# Nanobody variants against the flagellar biosynthesis protein FlgN

The target was FlgN from Marivita, possibly a single domain of it: MADDDKLTRVLEVMDARVQLFRSNLASELRLKDELRAQQVAITRQEDTLIACLSERSVQQPATFKARELRLQKLVEDQLRLQPVLARAAIQRTHTQDQLSAALRQKLAIELGIERRDRDKARSSVYSAGDQLLFERNKRR

The starting nanobody, numbered sequentially rather than by an antibody scheme, was: QVQLQESGGGLVQAGGSLRLSCAASGSNISDYRVGWYRQAPGKQREFVAISYKRVKLYAGSVKGRFTISRDNAKNTVYLQMNSLEPEDTAVYYCNVKDGGDRYWGQGTQVTVSA

Folding the sequences together gives this model.
Amino acid sequence: MADDDKLTRVLEVMDARVQLFRSNLASELRLKDELRAQQVAITRQEDTLIACLSERSVQQPATFKARELRLQKLVEDQLRLQPVLARAAIQRTHTQDQLSAALRQKLAIELGIERRDRDKARSSVYSAGDQLLFERNKRR
Amino acid sequence: QVQLQESGGGLVQAGGSLRLSCAASGSNISDYRVGWYRQAPGKQREFVAISYKRVKLYAGSVKGRFTISRDNAKNTVYLQMNSLEPEDTAVYYCNVKDGGDRYWGQGTQVTVSA
């Protein structure tokens, strides 16, 4: 009885842990999408400016210089984004490992409960069988 | 998909010159944006030079001293570095970009002694 209560409580704790790690991972995946969108937006602006600078025929020197400076800033922004992307990826991997470990532990507990329930059902069958045999032997 | 191999780094005295090479394999990079970046100990990686189509862009600290070029027949990118200063000491990395994908080399060390 006390062991049965402990397994149920441990399963409840493991369910809570799994739920927490899934919630954390969902948030980290949203961050990944936001960072990817920033990366794409910067890349598109870089490509647009490069196309403008490449197709140049007659432009005022100040306009050309302004575009060159803007491109330089976008290149630098892209570089600053790279370590942020890397850190986010490391955090996602860490959370995935935590979730995988919690799921394995939960499965182990669930299999233990199934074994307990199977053993209990076997004991009930033997008790019913013993009673049936006892009733049969009364007649003589 | 694209593998990059930098070479040409080394030790040089201030005022000297080096030419870095970046040989690409796995894909033809003629239409890729190519560039050079550098990272000094304890500092963030910084932009040095970019080449794409007719556009060449240089960091202010190297403009007039460094020249990016490429040889499409050899699938290779170059960085000619002249009038080197101790502040140019860093690991130099080649980079190529194909749309959203970026590929980096492992880097080559450049050391400029006073």

No experimental measurements were used, and all structures and effects on binding are computational predictions.

## Arg33 to Met

Changing Arg33 to Met in the binder's CDR1 was predicted to be severely damaging. The arginine had formed a salt bridge with target Glu46, and the variant could not be placed reliably on FlgN. Methionine is long and flexible but uncharged, so the missing positive charge was the likely cause. The starting design remained the running best.

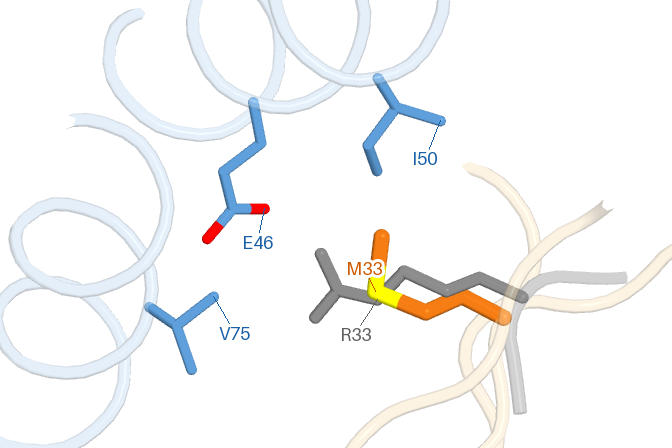
Arg33 to Met with target Glu46, Ile50 and Val75, showing the old side chain in gray, the new one in orange and the target's residues in blue. Only one of the repeated predictions is pictured each time, with dashes for its possible hydrogen bonds; some don't hold up in repeat predictions, and the text doesn't count them.

## Ile50 to Asp

The change of Ile50 to Asp in CDR2 was predicted to be damaging and was dropped. The isoleucine had rested against target Val75, whereas the variant had no dependable binding geometry. A carboxylate facing valine gives up water without gaining a polar partner, which probably explained the loss.

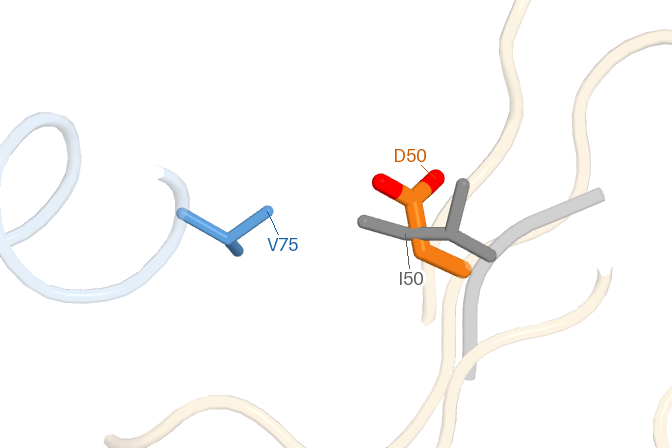
Ile50 to Asp with target Val75.

## Val55 to Ile, Leu57 to Tyr and Lys97 to Glu

Together, Val55 to Ile and Leu57 to Tyr in CDR2 and Lys97 to Glu in CDR3 were predicted to be damaging, and none was kept. Val55 had lain against target Ile50, Leu53 and Ser54, and Leu57 against target Glu68, Leu71 and Gln72. Lys97 had paired with target Asp47. The variant's placement was uncertain. Reversing a charge beside an aspartate was a plausible liability, but the bulkier CDR2 residues could also have contributed.

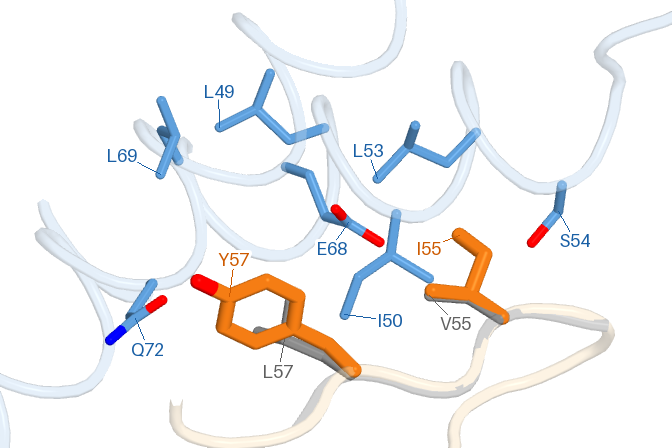
Leu57 to Tyr and Val55 to Ile, laid onto the earlier design's pose, with target residues including Ile50, Leu53, Ser54, Glu68 and Gln72.

## Tyr52 to Phe, Leu57 to Phe and Gly99 to Leu

A variant combining Tyr52 to Phe and Leu57 to Phe in CDR2 with Gly99 to Leu in CDR3 was predicted to be highly damaging and was discarded. Tyr52 had packed against target Ile50, Leu57 had met target Glu68, Leu71 and Gln72, and Gly99 had grazed target Thr43. No convincing complex emerged, so the effects of a lost hydroxyl, a new ring and a less flexible loop could not be separated.

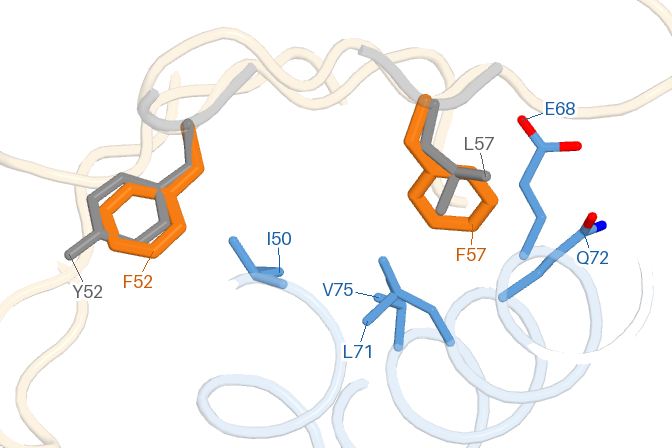
Leu57 to Phe and Tyr52 to Phe, laid onto the earlier design's pose, with target Ile50, Glu68, Leu71, Gln72 and Val75.

## Ile50 to Leu and Asp98 to Val

Pairing Ile50 to Leu in CDR2 with Asp98 to Val in CDR3 was predicted to be advantageous, and this variant became the running best. The contacts did not explain the gain. Leu50 touched target Val75 more lightly than isoleucine had, and binder residue 98 had no consistent partner in either form. Removing a negative charge from a loop near target Glu46 and Asp47 may have helped, but neither change was tested alone.

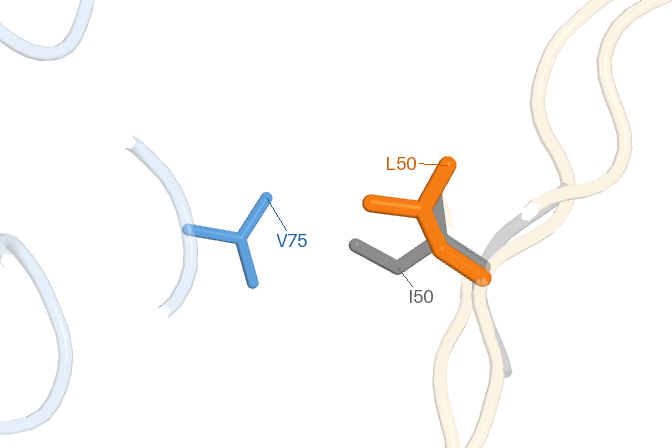
Ile50 to Leu with target Val75.

## Leu57 to Val

Shortening Leu57 to Val in CDR2 was predicted to be damaging, so leucine stayed. Valine still met target Glu68, Leu71 and Gln72. With the same partners on both sides of the comparison, the difference may have lain in fit: valine branches closer to the backbone and offers less nonpolar surface.

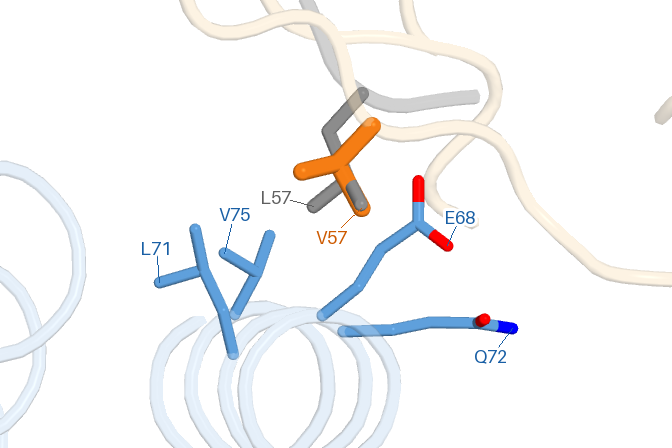
Leu57 to Val with target Glu68, Leu71, Gln72 and Val75.

## Arg33 to Lys

Changing Arg33 to Lys in CDR1 was predicted to be tolerated, with no clear gain, and the running best kept arginine. Lysine preserved the salt bridge to target Glu46 and also paired with target Asp47, while binder Lys97 gained a hydrogen bond to target Thr43. Set beside the methionine variant, this suggested that positive charge mattered more here than the exact group carrying it.

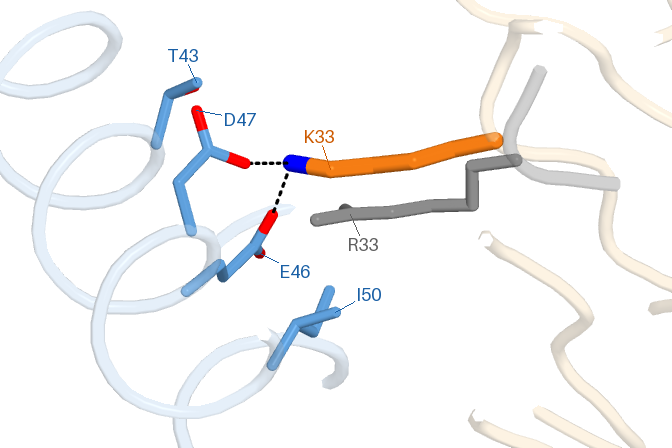
Arg33 to Lys with target Thr43, Glu46, Asp47 and Ile50.

## Tyr52 to Val, Val55 to Gln and Lys97 to His

The combination of Tyr52 to Val and Val55 to Gln in CDR2 with Lys97 to His in CDR3 was predicted to be damaging and was set aside. Val52 only brushed target Ile50, and Gln55 kept target Ser54 but lost Leu53. His97 packed against target Thr43, which lysine had touched lightly along with Asp47.

The binder also shifted. Its framework Tyr37 moved from target Leu79 to Val75, Phe47 lost that valine, and Arg54 lost a hydrogen bond to the backbone of target Ser54. New contacts from binder Arg33 to target Ile50 and from binder Gln44 to target Glu76 apparently did not make up for the thinner packing.

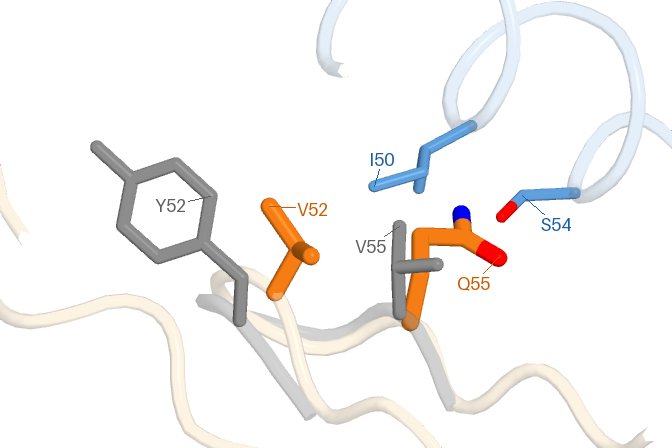
Val55 to Gln and Tyr52 to Val with target Ile50 and Ser54, the old binder laid onto the new pose.

## Lys53 to Arg and Arg54 to Tyr

Two neighboring CDR2 changes, Lys53 to Arg and Arg54 to Tyr, were predicted to be damaging as a pair and were not retained. Arg53 lost the lysine's faint contact with target Ser54. Tyr54 still packed against target Arg56 and removed a close approach of like charges, but it gave up the arginine's packing and backbone hydrogen bond with target Ser54. Those losses may have outweighed any relief from repulsion.

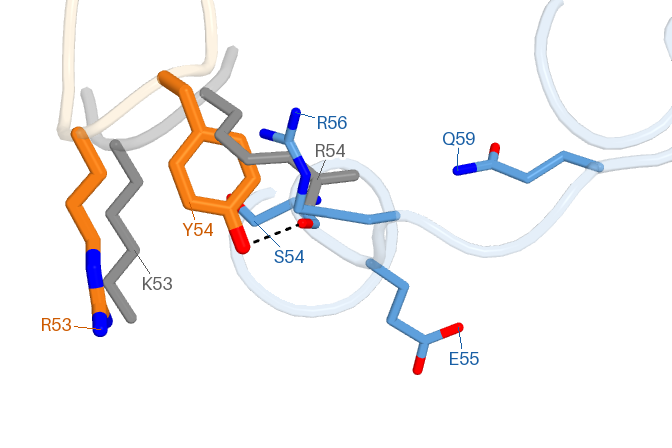
Arg54 to Tyr and Lys53 to Arg with target Ser54, Glu55, Arg56 and Gln59.

## Tyr52 to Leu, Val55 to Asn and Tyr58 to Arg

Within CDR2, Tyr52 to Leu, Val55 to Asn and Tyr58 to Arg were together predicted to be severely damaging, leaving the running best unchanged. The original residues had contacted target Ile50, target Leu53 and Ser54, and, marginally, target Gln72, respectively. The variant found no trustworthy position on FlgN. Like an earlier variant, it removed the ring at 52 and put an amide at 55, which may have weakened nonpolar packing.

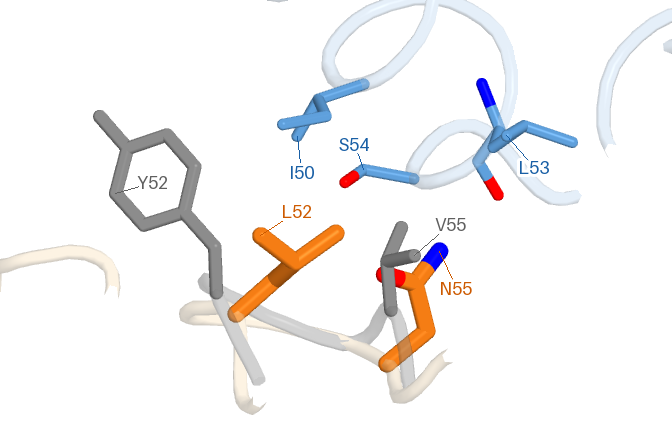
Val55 to Asn and Tyr52 to Leu, laid onto the earlier design's pose, with target Ile50, Leu53 and Ser54.

## Val55 to Ile, Leu57 to Met and Arg102 to Asn

Changing Val55 to Ile and Leu57 to Met in CDR2, along with Arg102 to Asn in CDR3, was predicted to be highly damaging, and the variant was dropped. The CDR2 residues had supplied packing against target Leu53, Leu71 and their neighbors, while Arg102 had only skimmed target Glu46 and Gln78. The new complex was too uncertain to show why such mild CDR2 changes and the loss of a lightly engaged charge cost so much.

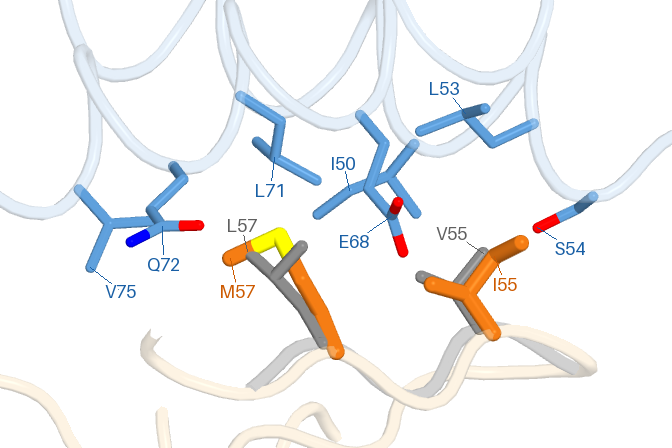
Leu57 to Met and Val55 to Ile with target residues including Leu53, Ser54, Glu68, Leu71 and Gln72.

## Val55 to Tyr

On its own, Val55 to Tyr in CDR2 was predicted to be advantageous, giving a new running best. Tyrosine kept the valine's contacts with target Leu53 and Ser54, reached target Phe64 and hydrogen bonded to target Glu68. A ring with a polar tip seemed well suited to a nonpolar patch bordered by a carboxylate.

Elsewhere, binder Arg33 and Tyr52 gained packing against target Ile50 and Ser54, respectively, and binder Lys97 paired with target Asp47. In exchange, binder Phe47 lost target Gln72, binder Arg54 lost its hydrogen bond to target Ser54, and binder Lys63 lost its salt bridge to target Glu68.

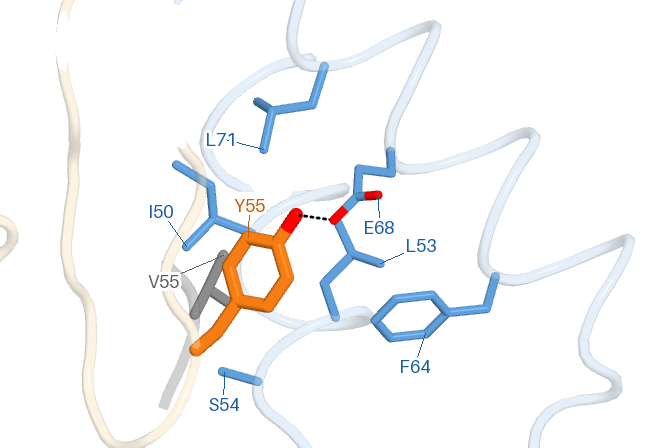
Val55 to Tyr with target Ile50, Leu53, Ser54, Phe64, Glu68 and Leu71.

## Arg54 to Leu, Tyr55 to Pro and Tyr58 to Phe

The CDR2 changes Arg54 to Leu, Tyr55 to Pro and Tyr58 to Phe were predicted to be severely damaging in combination and were discarded. Arg54 had sat near the like charge of target Arg56, and Tyr58 had just reached target Gln72. No reliable complex was obtained. Proline was a reasonable suspect, since it constrains the backbone and could replace neither the packing of Tyr55 nor its hydrogen bond to target Glu68, but its effect was not isolated.

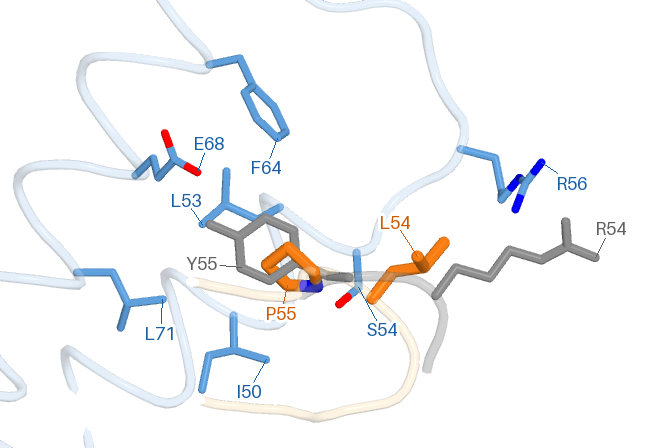
Tyr55 to Pro and Arg54 to Leu with target residues including Leu53, Ser54, Arg56, Phe64 and Glu68.

## Arg102 to Tyr

In CDR3, Arg102 to Tyr was predicted to be tolerated, performing about as well as the running best without replacing it. The arginine's salt bridge with target Glu46 gave way to a hydrogen bond with the same residue. A charge at 102 thus appeared dispensable, perhaps because binder Arg33 already faced that glutamate.

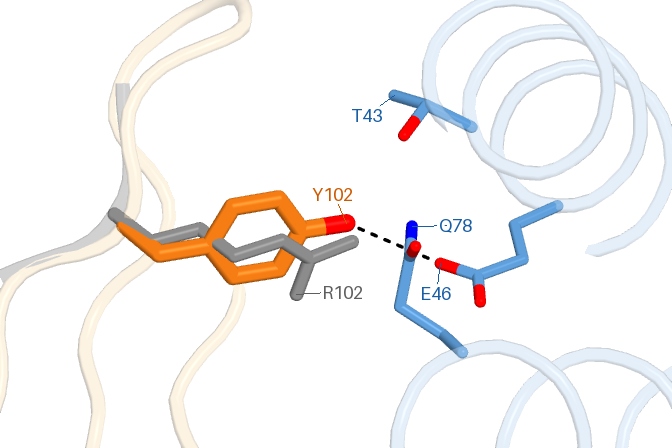
Arg102 to Tyr with target Thr43, Glu46 and Gln78.

## Lys97 to Arg, Gly100 to Ala and Arg102 to Tyr

Three CDR3 changes, Lys97 to Arg, Gly100 to Ala and Arg102 to Tyr, were jointly predicted to be advantageous, and all were carried into the running best. Lysine had paired with target Asp47, whereas Arg97 bridged both Glu46 and Asp47 and packed against target Thr43. Where glycine had made no lasting contact, Ala100 lay against target Gln39, Val40 and Thr43, with a backbone hydrogen bond to Gln39. Tyr102 packed against target Gln78 and Gln82, leaving the arginine's former partner, Glu46.

Binder Asp101 also gained a salt bridge with target Arg36, and binder Tyr55 reached target Ile50 and Leu71. Binder Arg33 lost its packing against target Ile50, and binder Tyr52 and Lys53 lost theirs against target Ser54. Because Tyr102 alone had been neutral, the gain probably required at least one of the other changes.

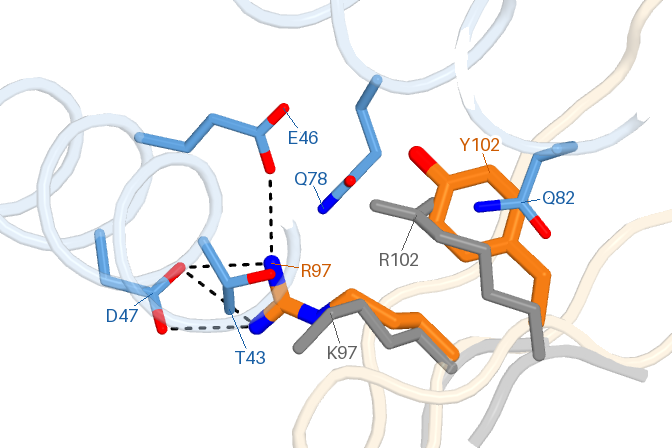
Arg102 to Tyr and Lys97 to Arg with target Thr43, Glu46, Asp47, Gln78 and Gln82, the old binder laid onto the new pose.

## Gly99 to Pro, Asp101 to Ser and Tyr102 to Phe

Making Gly99 to Pro, Asp101 to Ser and Tyr102 to Phe together in CDR3 was predicted to be damaging, so the loop stayed as it was. Pro99 lost the light touch on target Thr43, Ser101 lost the salt bridge to target Arg36, and Phe102 only grazed target Thr43 and Gln78. Binder Ala100 no longer hydrogen bonded to target Gln39. Binder Tyr55 traded target Ile50 and Leu71 for Ser54, and binder Arg33 and Tyr52 regained their earlier packing. The loop seemed to have loosened its hold, though no single change could be blamed.

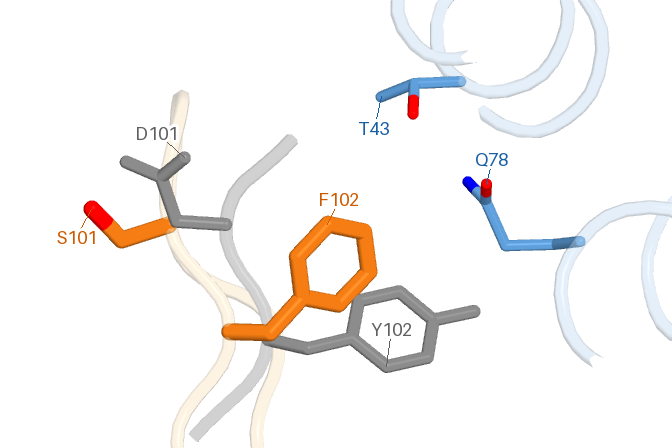
Tyr102 to Phe and Asp101 to Ser with target Thr43 and Gln78, the old binder laid onto the new pose.

## Gly99 to Arg

Gly99 to Arg in CDR3 was predicted to be tolerated but offered no clear benefit, and glycine was kept. Both residues made only glancing contact with target Thr43. The long side chain presumably pointed into solvent, where it neither helped nor interfered.

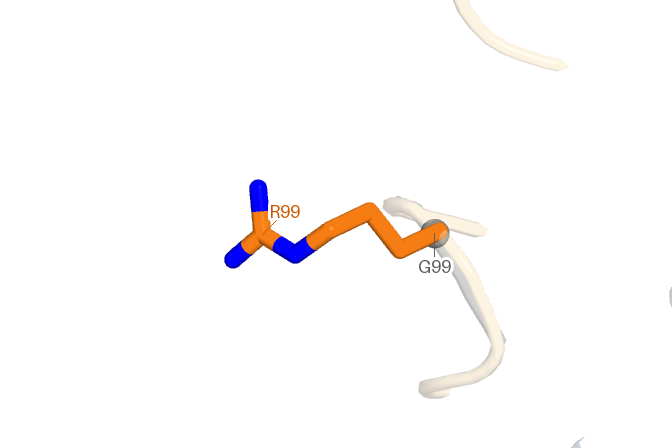
Gly99 to Arg, with no target residue close enough to be drawn.

## Leu57 to Asp, Tyr58 to Phe and Arg97 to Lys

Combining Leu57 to Asp and Tyr58 to Phe in CDR2 with Arg97 to Lys in CDR3 was predicted to be highly damaging, and the running best stood. Asp57 hydrogen bonded to target Gln72, as did the backbone of Phe58, but it gave up the leucine's packing and placed a negative charge beside target Glu68. Binder Tyr55 lost its hydrogen bond to that glutamate, and binder Lys63 came close to target Lys65. Lys97 kept target Thr43 and Asp47 but lost Glu46. Repulsion and lost contacts probably outweighed the new hydrogen bonds.

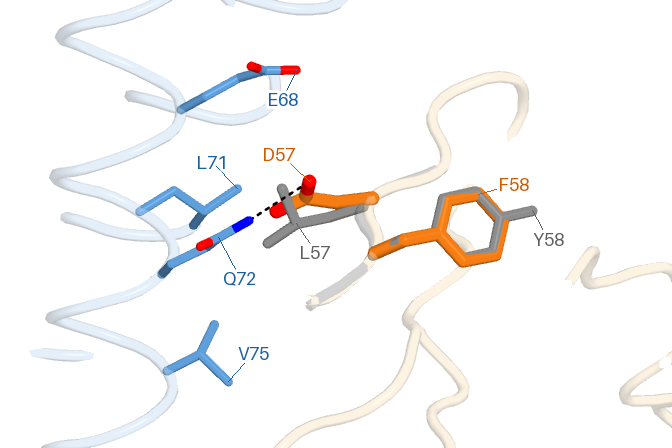
Leu57 to Asp and Tyr58 to Phe with target Glu68, Leu71, Gln72 and Val75.

## The overall best design

The best design carried Ile50 to Leu, Val55 to Tyr, Lys97 to Arg, Asp98 to Val, Gly100 to Ala and Arg102 to Tyr. It was predicted to be strongly advantageous relative to the start, and its interface was modelled with confidence.

Its sequence was: QVQLQESGGGLVQAGGSLRLSCAASGSNISDYRVGWYRQAPGKQREFVALSYKRYKLYAGSVKGRFTISRDNAKNTVYLQMNSLEPEDTAVYYCNVRVGADYYWGQGTQVTVSA

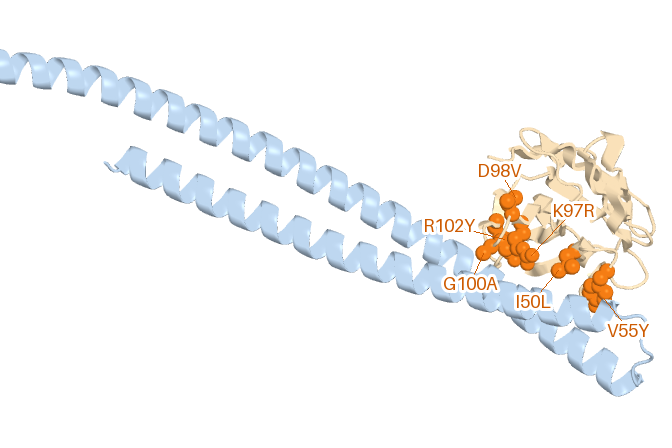
The whole final complex, with the target in pale blue, the binder in pale orange and the side chains that differ from the start as orange spheres.

## What the predictions favored against FlgN

On this helical site, the predictions favored positive charge facing target Glu46 and Asp47, supplied by arginine or lysine at binder position 33 and by Arg97 in the best design. The rest of CDR3 extended the interface, with small Ala100 against target Gln39 and Val40, acidic Asp101 opposite target Arg36, and Tyr102 on target Gln78 and Gln82. These CDR3 contacts arose together, so their individual worth remained uncertain.

In CDR2, the predictions favored nonpolar packing: binder Leu50 on target Val75, Tyr52 on target Ile50, and Leu57 on target Glu68, Leu71 and Gln72. The clearest single gain was Tyr55, whose ring covered target Ile50, Leu53 and Leu71 while it hydrogen bonded to Glu68. The unchanged framework completed the interface. Its Phe47 met target Val75, its Tyr37, Arg45 and Trp104 met target Leu79, its Gln44 and Arg45 hydrogen bonded to target Arg80, and its Lys63 paired with target Glu68 in the final model.

The predictions argued against removing the charge at binder position 33, placing an acid at 50, or shortening Leu57. Evidence from combined changes also disfavored an acid at 57 or 97, proline or an amide at 55, and replacing Tyr52.